Mutating a nanobody against acyl carrier protein

The target was a bacterial acyl carrier protein: MSDVWERLKTVMMEEFLEPDDLMIVTETTKLAEISNWDSMAAVNLQILIHETFCVELPLDLLRDEATFSDLIGFISFPETIADAMRKVNIRN

The starting nanobody, numbered sequentially along its chain, was: QVQLQESGGGLVQAGGSLRLSCAASGNVSSISAFGWYRQAPGKEREFVAGIVSGRTYYADSVKGRFTISRDNAKNTVYLQMNSLKPEDTAVYYCAAFPGYDPNPYWGQGTQVTVSS

Backbone model:
């Protein structure tokens, strides 16, 4: 059984990341550091995570400053998603 | 099958410390992540801390006070709880996750009571 980071990295390497990203992506990489990161990339990543892990991660949490370590936490412990969303909603 | 046995709970004064242990047995090679959860009377069970492949995650309410760790040789997960508050009073449960399965194995729970 592989861990979440290794699984996420594998599917992203196959379906999402461009070759240039492969050399620099680590768990501390921010989403904005990925080649061609934009709102459509965020939607595609949300779909990939849902298809791979059965976790629905709100787009508000797939922001420029989020890291892959943040995503691993949400995937592994989905209860933390609600807590993070409360912080986002408080700003409005 | 995986069996989990928590220990280390008890009564402690506010500001004190406790260390919880969760010993795992059975098919432990199938477990990819461990978590600590807690449930106070009349409340829903809530996430406290988790560990996956050496990466640790914490609920905001315990960050800086609690530390999760794992001893793979002993198949044991620990929760070091410092600066305890009355609000930390709960039954603490260990959870072990096979693969990505959202349905973990659960321990029986250990009571932590923090008096003011």
């Amino acid at each position: 059984m592989s861990d979440v980071w290794e699984r996420l990295k594998t599917v992203m390497m196959e379906e999402f990341l461009e070759p240039d990203d492969l050399m620099i992506v680590t768990e501390t990489t921010k989403l904005a550091e990925i080649s061609n990161w934009d709102s459509m990339a965020a939607v595609n990543l949300q779909i990939l995570i849902h298809e791979t892990f059965c976790v629905e991660l709100p787009l508000d949490l797939l922001r420029d400053e989020a890291t892959f370590s943040d995503l691993i936490g949400f995937i592994s412990f989905p209860e933390t998603i609600a807590d993070a969303m409360r912080k986002v909603n408080i700003r409005n | 099958q995986v069996q989990l046995q928590e220990s280390g709970g008890g009564l402690v004064q506010a500001g004190g410390s406790l260390r919880l242990s969760c010993a795992a047995s059975g098919n432990v090679s199938s477990i990819s992540a461990f978590g600590w959860y807690r449930q106070a009377p009349g409340k829903e069970r809530e996430f406290v801390a988790g560990i996956v492949s050496g990466r640790t995650y914490y609920a905001d309410s315990v960050k800086g006070r609690f530390t999760i760790s794992r001893d793979n040789a002993k198949n044991t997960v620990y929760l070091q709880m410092n600066s305890l508050k009355p609000e930390d009073t709960a039954v603490y449960y260990c959870a072990a996750f096979p693969g990505y399965d959202p349905n973990p194995y659960w321990g029986q729970g250990t009571q932590v009571t923090v008096s003011s």

All the structures and effects on binding that follow were computed, and none was measured.

The first round changed the binder's F to M at position 34, in CDR1, and G to I at position 99, in CDR3. The pair was predicted to underperform the template, our best design so far and at this point the starting one. F34 had only grazed the target's F77, and G99 its M1. The variant could not be placed reliably on the target, and neither mutation could be blamed alone.

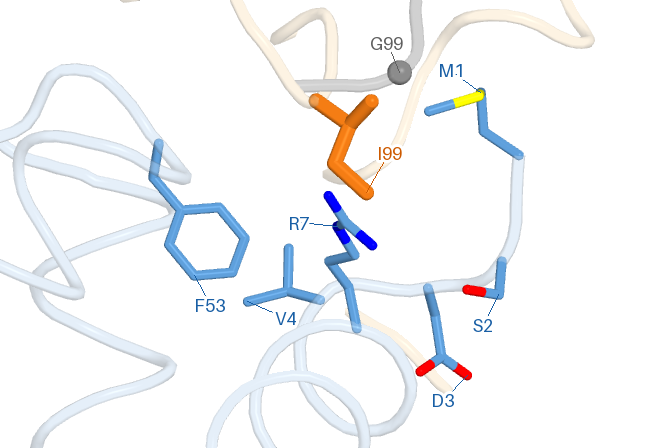
G to I at position 99 near target M1, D3 and V4, with the old side chain gray, the new one orange and target residues blue. In every panel, a dashed line is a polar contact in that particular model; some don't hold up in repeat predictions, and the text doesn't count them.

Carrying A to L at position 33 and G to S at position 99, the binder was predicted to be severely impaired. A33, in CDR1, had sat at the edge of target F77, and the new complex was too uncertain to read. Both rounds had replaced G99, so perhaps the loop needed glycine's small size or flexibility, though each time a second mutation came along.

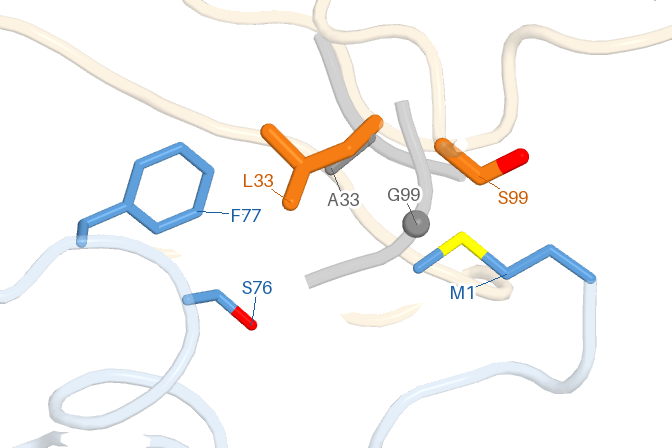
A to L at position 33 and G to S at position 99, with target M1, S76 and F77.

With I to F at position 51, in CDR2, predicted recognition of the target was poorer. I51 had scarcely reached target F77, and no dependable pose emerged with the larger ring. The contacts offered no explanation.

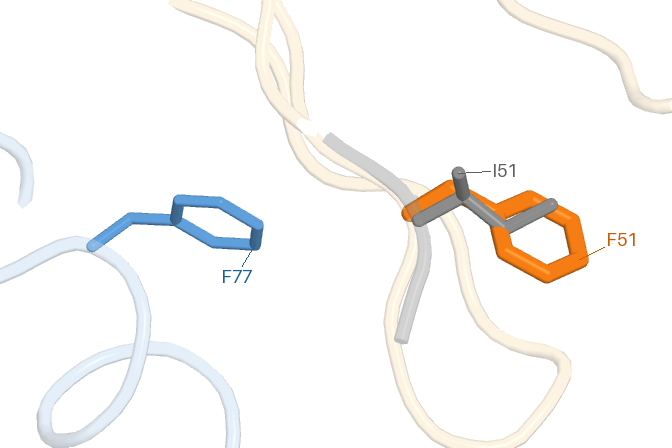
I to F at position 51, with target F77.

When A to I at position 33 and Y to W at position 100 were applied, binding was expected to persist about unchanged. I33 now packed against target S76 and F77. In CDR3, W100 kept the tyrosine's contacts with target R7 and F53 and added V4, which the binder's V52 also reached. The extra packing brought no net gain, and the template stayed.

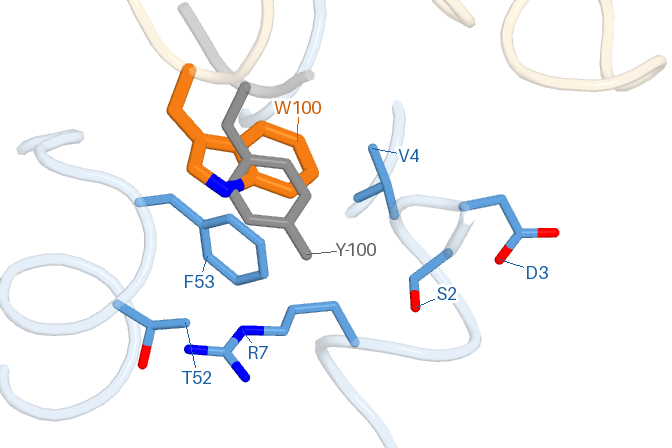
Y to W at position 100, with target V4, R7 and F53.

P to W at position 98, in CDR3, likely made a looser binder, by the prediction. P98 had no lasting contact with the target, and the variant's placement was uncertain. A bulky indole may have disturbed the loop between the binder's contact residues F97 and Y100.

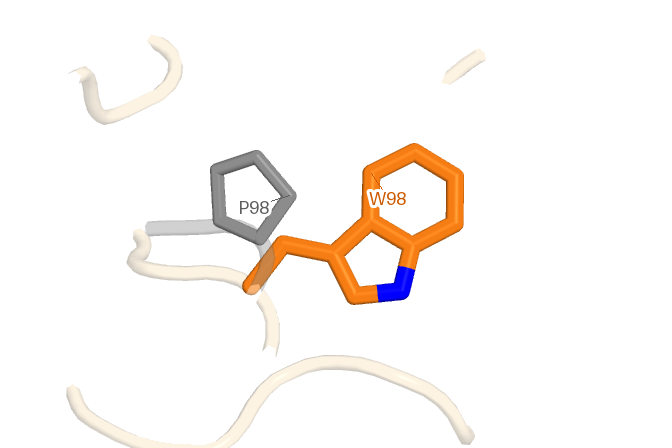
P to W at position 98, with no target residue near enough to draw.

With Y to D at position 57, in CDR2, the modelled grip was far looser. Y57 had hydrogen-bonded to the backbone of target S69 and lain against I72, G73 and F77. The variant had no trustworthy pose. A short, charged aspartate presumably could neither cover that largely nonpolar patch nor reach the backbone.

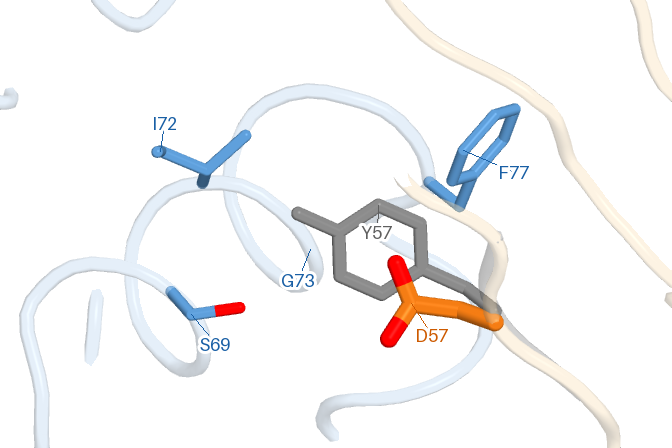
Y to D at position 57, laid onto the earlier design's pose, with target S69, I72, G73 and F77.

The next round tried Y to L at position 57, and it was predicted to fall far short of the template. Again the binder found no clear placement. Leucine is nonpolar but lacks both ring and hydroxyl, so hydrophobicity alone was apparently not enough.

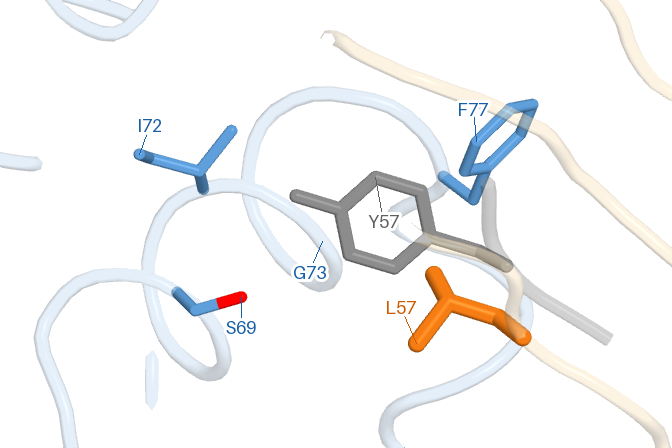
Y to L at position 57, with target S69, I72, G73 and F77.

Carrying F to V at position 34 and G to Y at position 35, the binder was heavily impaired in predicted binding. Both original residues had only brushed target F77, and the new pose was unresolved. These positions lie where CDR1 runs into the framework, so such changes in size may have upset the nanobody's own packing.

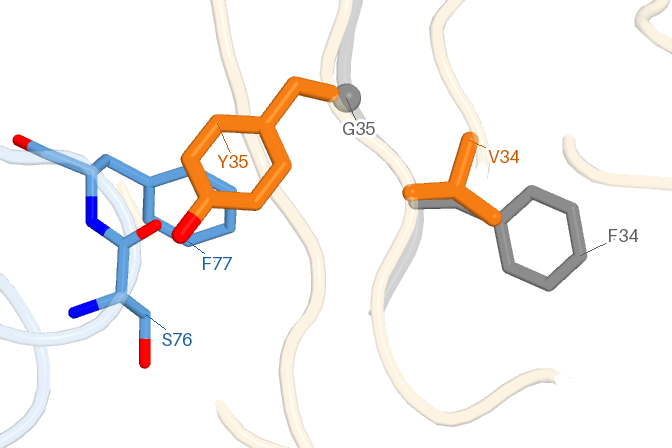
F to V at position 34 and G to Y at position 35, laid onto the earlier design's pose, with target S76 and F77.

With R to Y at position 55, in CDR2, predicted recognition was better, and this became the template. R55 had formed salt bridges with target D3 and E27 and packed against W5, E27 and I72. Y55 gave up the salt bridges and rested on E27, T28 and S69, while the binder's V52 gained target I72 and its D60 gained D83. Exposed salt bridges compete with water, and neutral packing may have been worth more here.

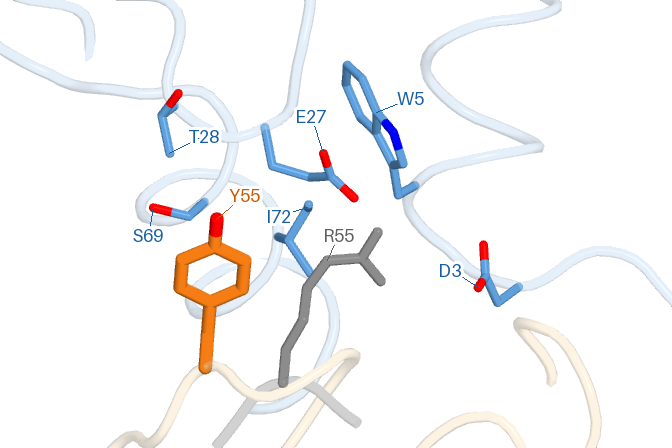
R to Y at position 55, with target D3, W5, E27, T28, S69 and I72.

When Y to F at position 57 was applied, binding was expected to weaken sharply. Y57 had still been bonding to the backbone of target S69 and covering G73 and F77, and the variant could not be positioned with any certainty. Phenylalanine lacks only the hydroxyl, so that hydrogen bond was probably crucial, which would fit the aspartate and leucine results too.

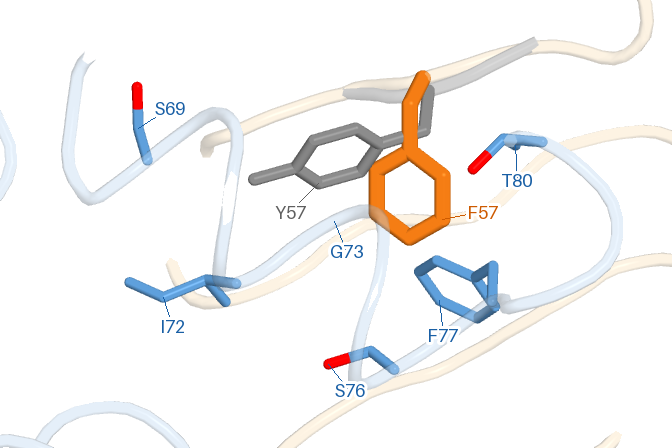
Y to F at position 57, laid onto the earlier design's pose, with target S69, G73 and F77.

P to N at position 102, in CDR3, likely gave a tighter binder in the computation, and it was carried forward. Neither residue touched the target consistently, so the contacts did not explain the gain. Removing proline's backbone constraint may have let the loop settle differently.

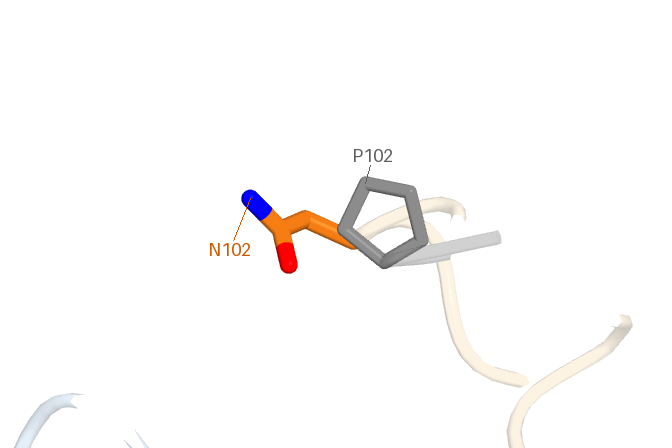
P to N at position 102, with no target residue near enough to draw.

With S to I at position 29 and F to K at position 34, both in CDR1, the modelled grip was looser. I29 lost the serine's faint contact with target M1, and K34 remained as marginal to F77 as the phenylalanine had been. Such small differences did not account for the result, and the template stayed.

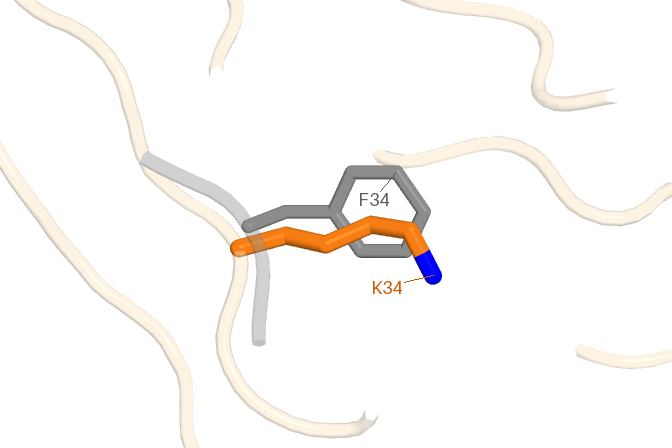
F to K at position 34, with no target residue near enough to draw.

The next round combined S to N at position 53 with Y to M at position 55, both in CDR2. The pair was predicted to outperform the template and replaced it. S53 had by now been only skimming target D3, whereas the longer N53 hydrogen-bonded to it. Flexible M55 kept the tyrosine's packing on target E27 and S69 and added I72, and the binder's Y57 gained a further hydrogen bond to S69. Either mutation, or both, could have been responsible.

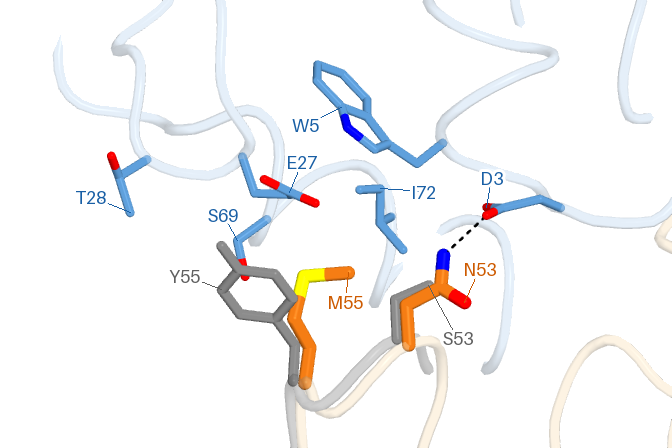
S to N at position 53 and Y to M at position 55, with target D3, E27, S69 and I72.

Carrying F to H at position 34 and P to E at position 98, the binder was improved in predicted binding, and both mutations were kept. H34 stayed on the fringe of target F77, and E98, like the proline, made no persistent contact. The benefit may have been indirect, and it could not be assigned to either one.

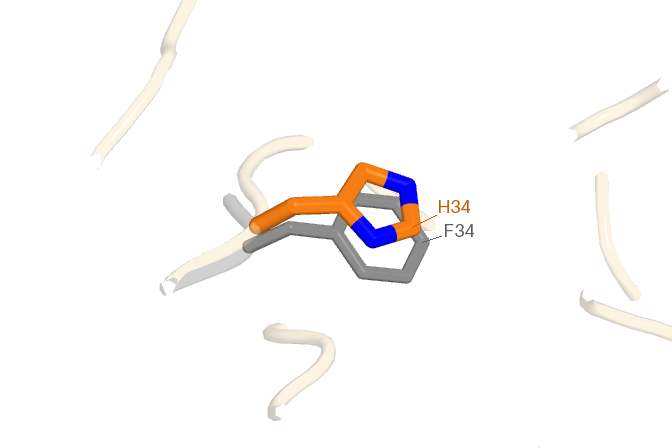
F to H at position 34, with no target residue near enough to draw.

With M to R at position 55, restoring the original residue, predicted recognition was far poorer. R55 formed a salt bridge with target E27 and still packed on E27 and I72, and the binder's V52 picked up F77, but position 55 lost its contact with S69. Tyrosine and methionine had both reached S69, which suggested that neutral packing there mattered more than pairing charges. M55 stayed.

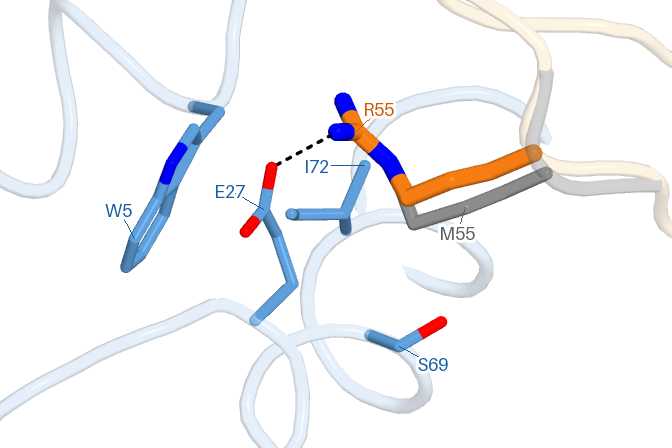
M to R at position 55, with target W5, E27, S69 and I72.

When G to K at position 99 was applied, binding was expected to weaken greatly. G99 had lain lightly along the target's N terminus, from M1 to V4. K99 packed against D3, but the binder lost the hydrogen bond from N53 to D3, the packing of F97 on F77 and that of Y100 on V4. A side chain here probably pushed the loop out of position, in keeping with the earlier isoleucine and serine variants.

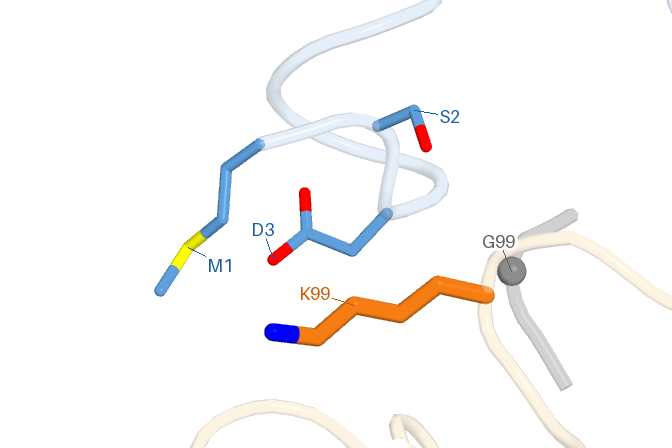
G to K at position 99, with target M1, S2 and D3.

The best design overall came from round 14 and carried H34, N53, M55, E98 and N102. It was predicted to bind far better than the starting nanobody, with moderate confidence in its modelled interface. Its sequence was: QVQLQESGGGLVQAGGSLRLSCAASGNVSSISAHGWYRQAPGKEREFVAGIVNGMTYYADSVKGRFTISRDNAKNTVYLQMNSLKPEDTAVYYCAAFEGYDNNPYWGQGTQVTVSS

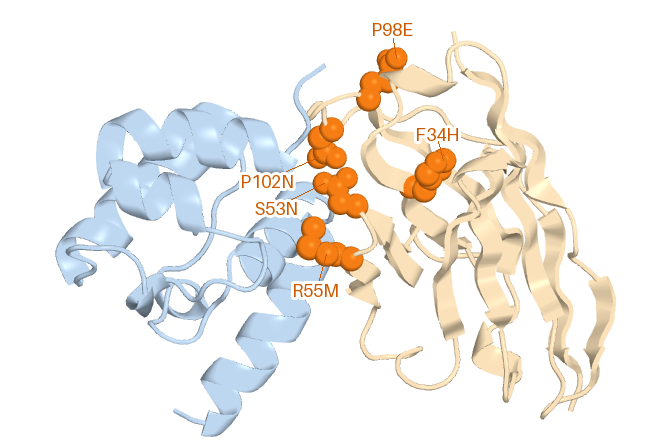
The final complex, with the target pale blue, the binder pale orange and side chains that differ from the start as orange spheres.

What the predictions favored was aromatic cover for the target's F77, supplied by the binder's F47, Y57 and F97. Of these, only position 57 was tested, and it needed tyrosine, apparently for both its ring and its hydrogen bond to S69. Position 55 did best with an uncharged side chain, finally methionine against target E27, S69 and I72, alongside an asparagine at 53 bonding to D3. An aromatic residue at 100 covered target V4, R7 and F53, and the binder's untested D60 paired with K87.

The predictions argued against arginine at 55, despite the acidic target residues nearby, against bulky aromatics at 51 and 98, and against replacing glycine at 99. They also favored N102 and, as a pair, H34 and E98, for reasons the contacts did not reveal.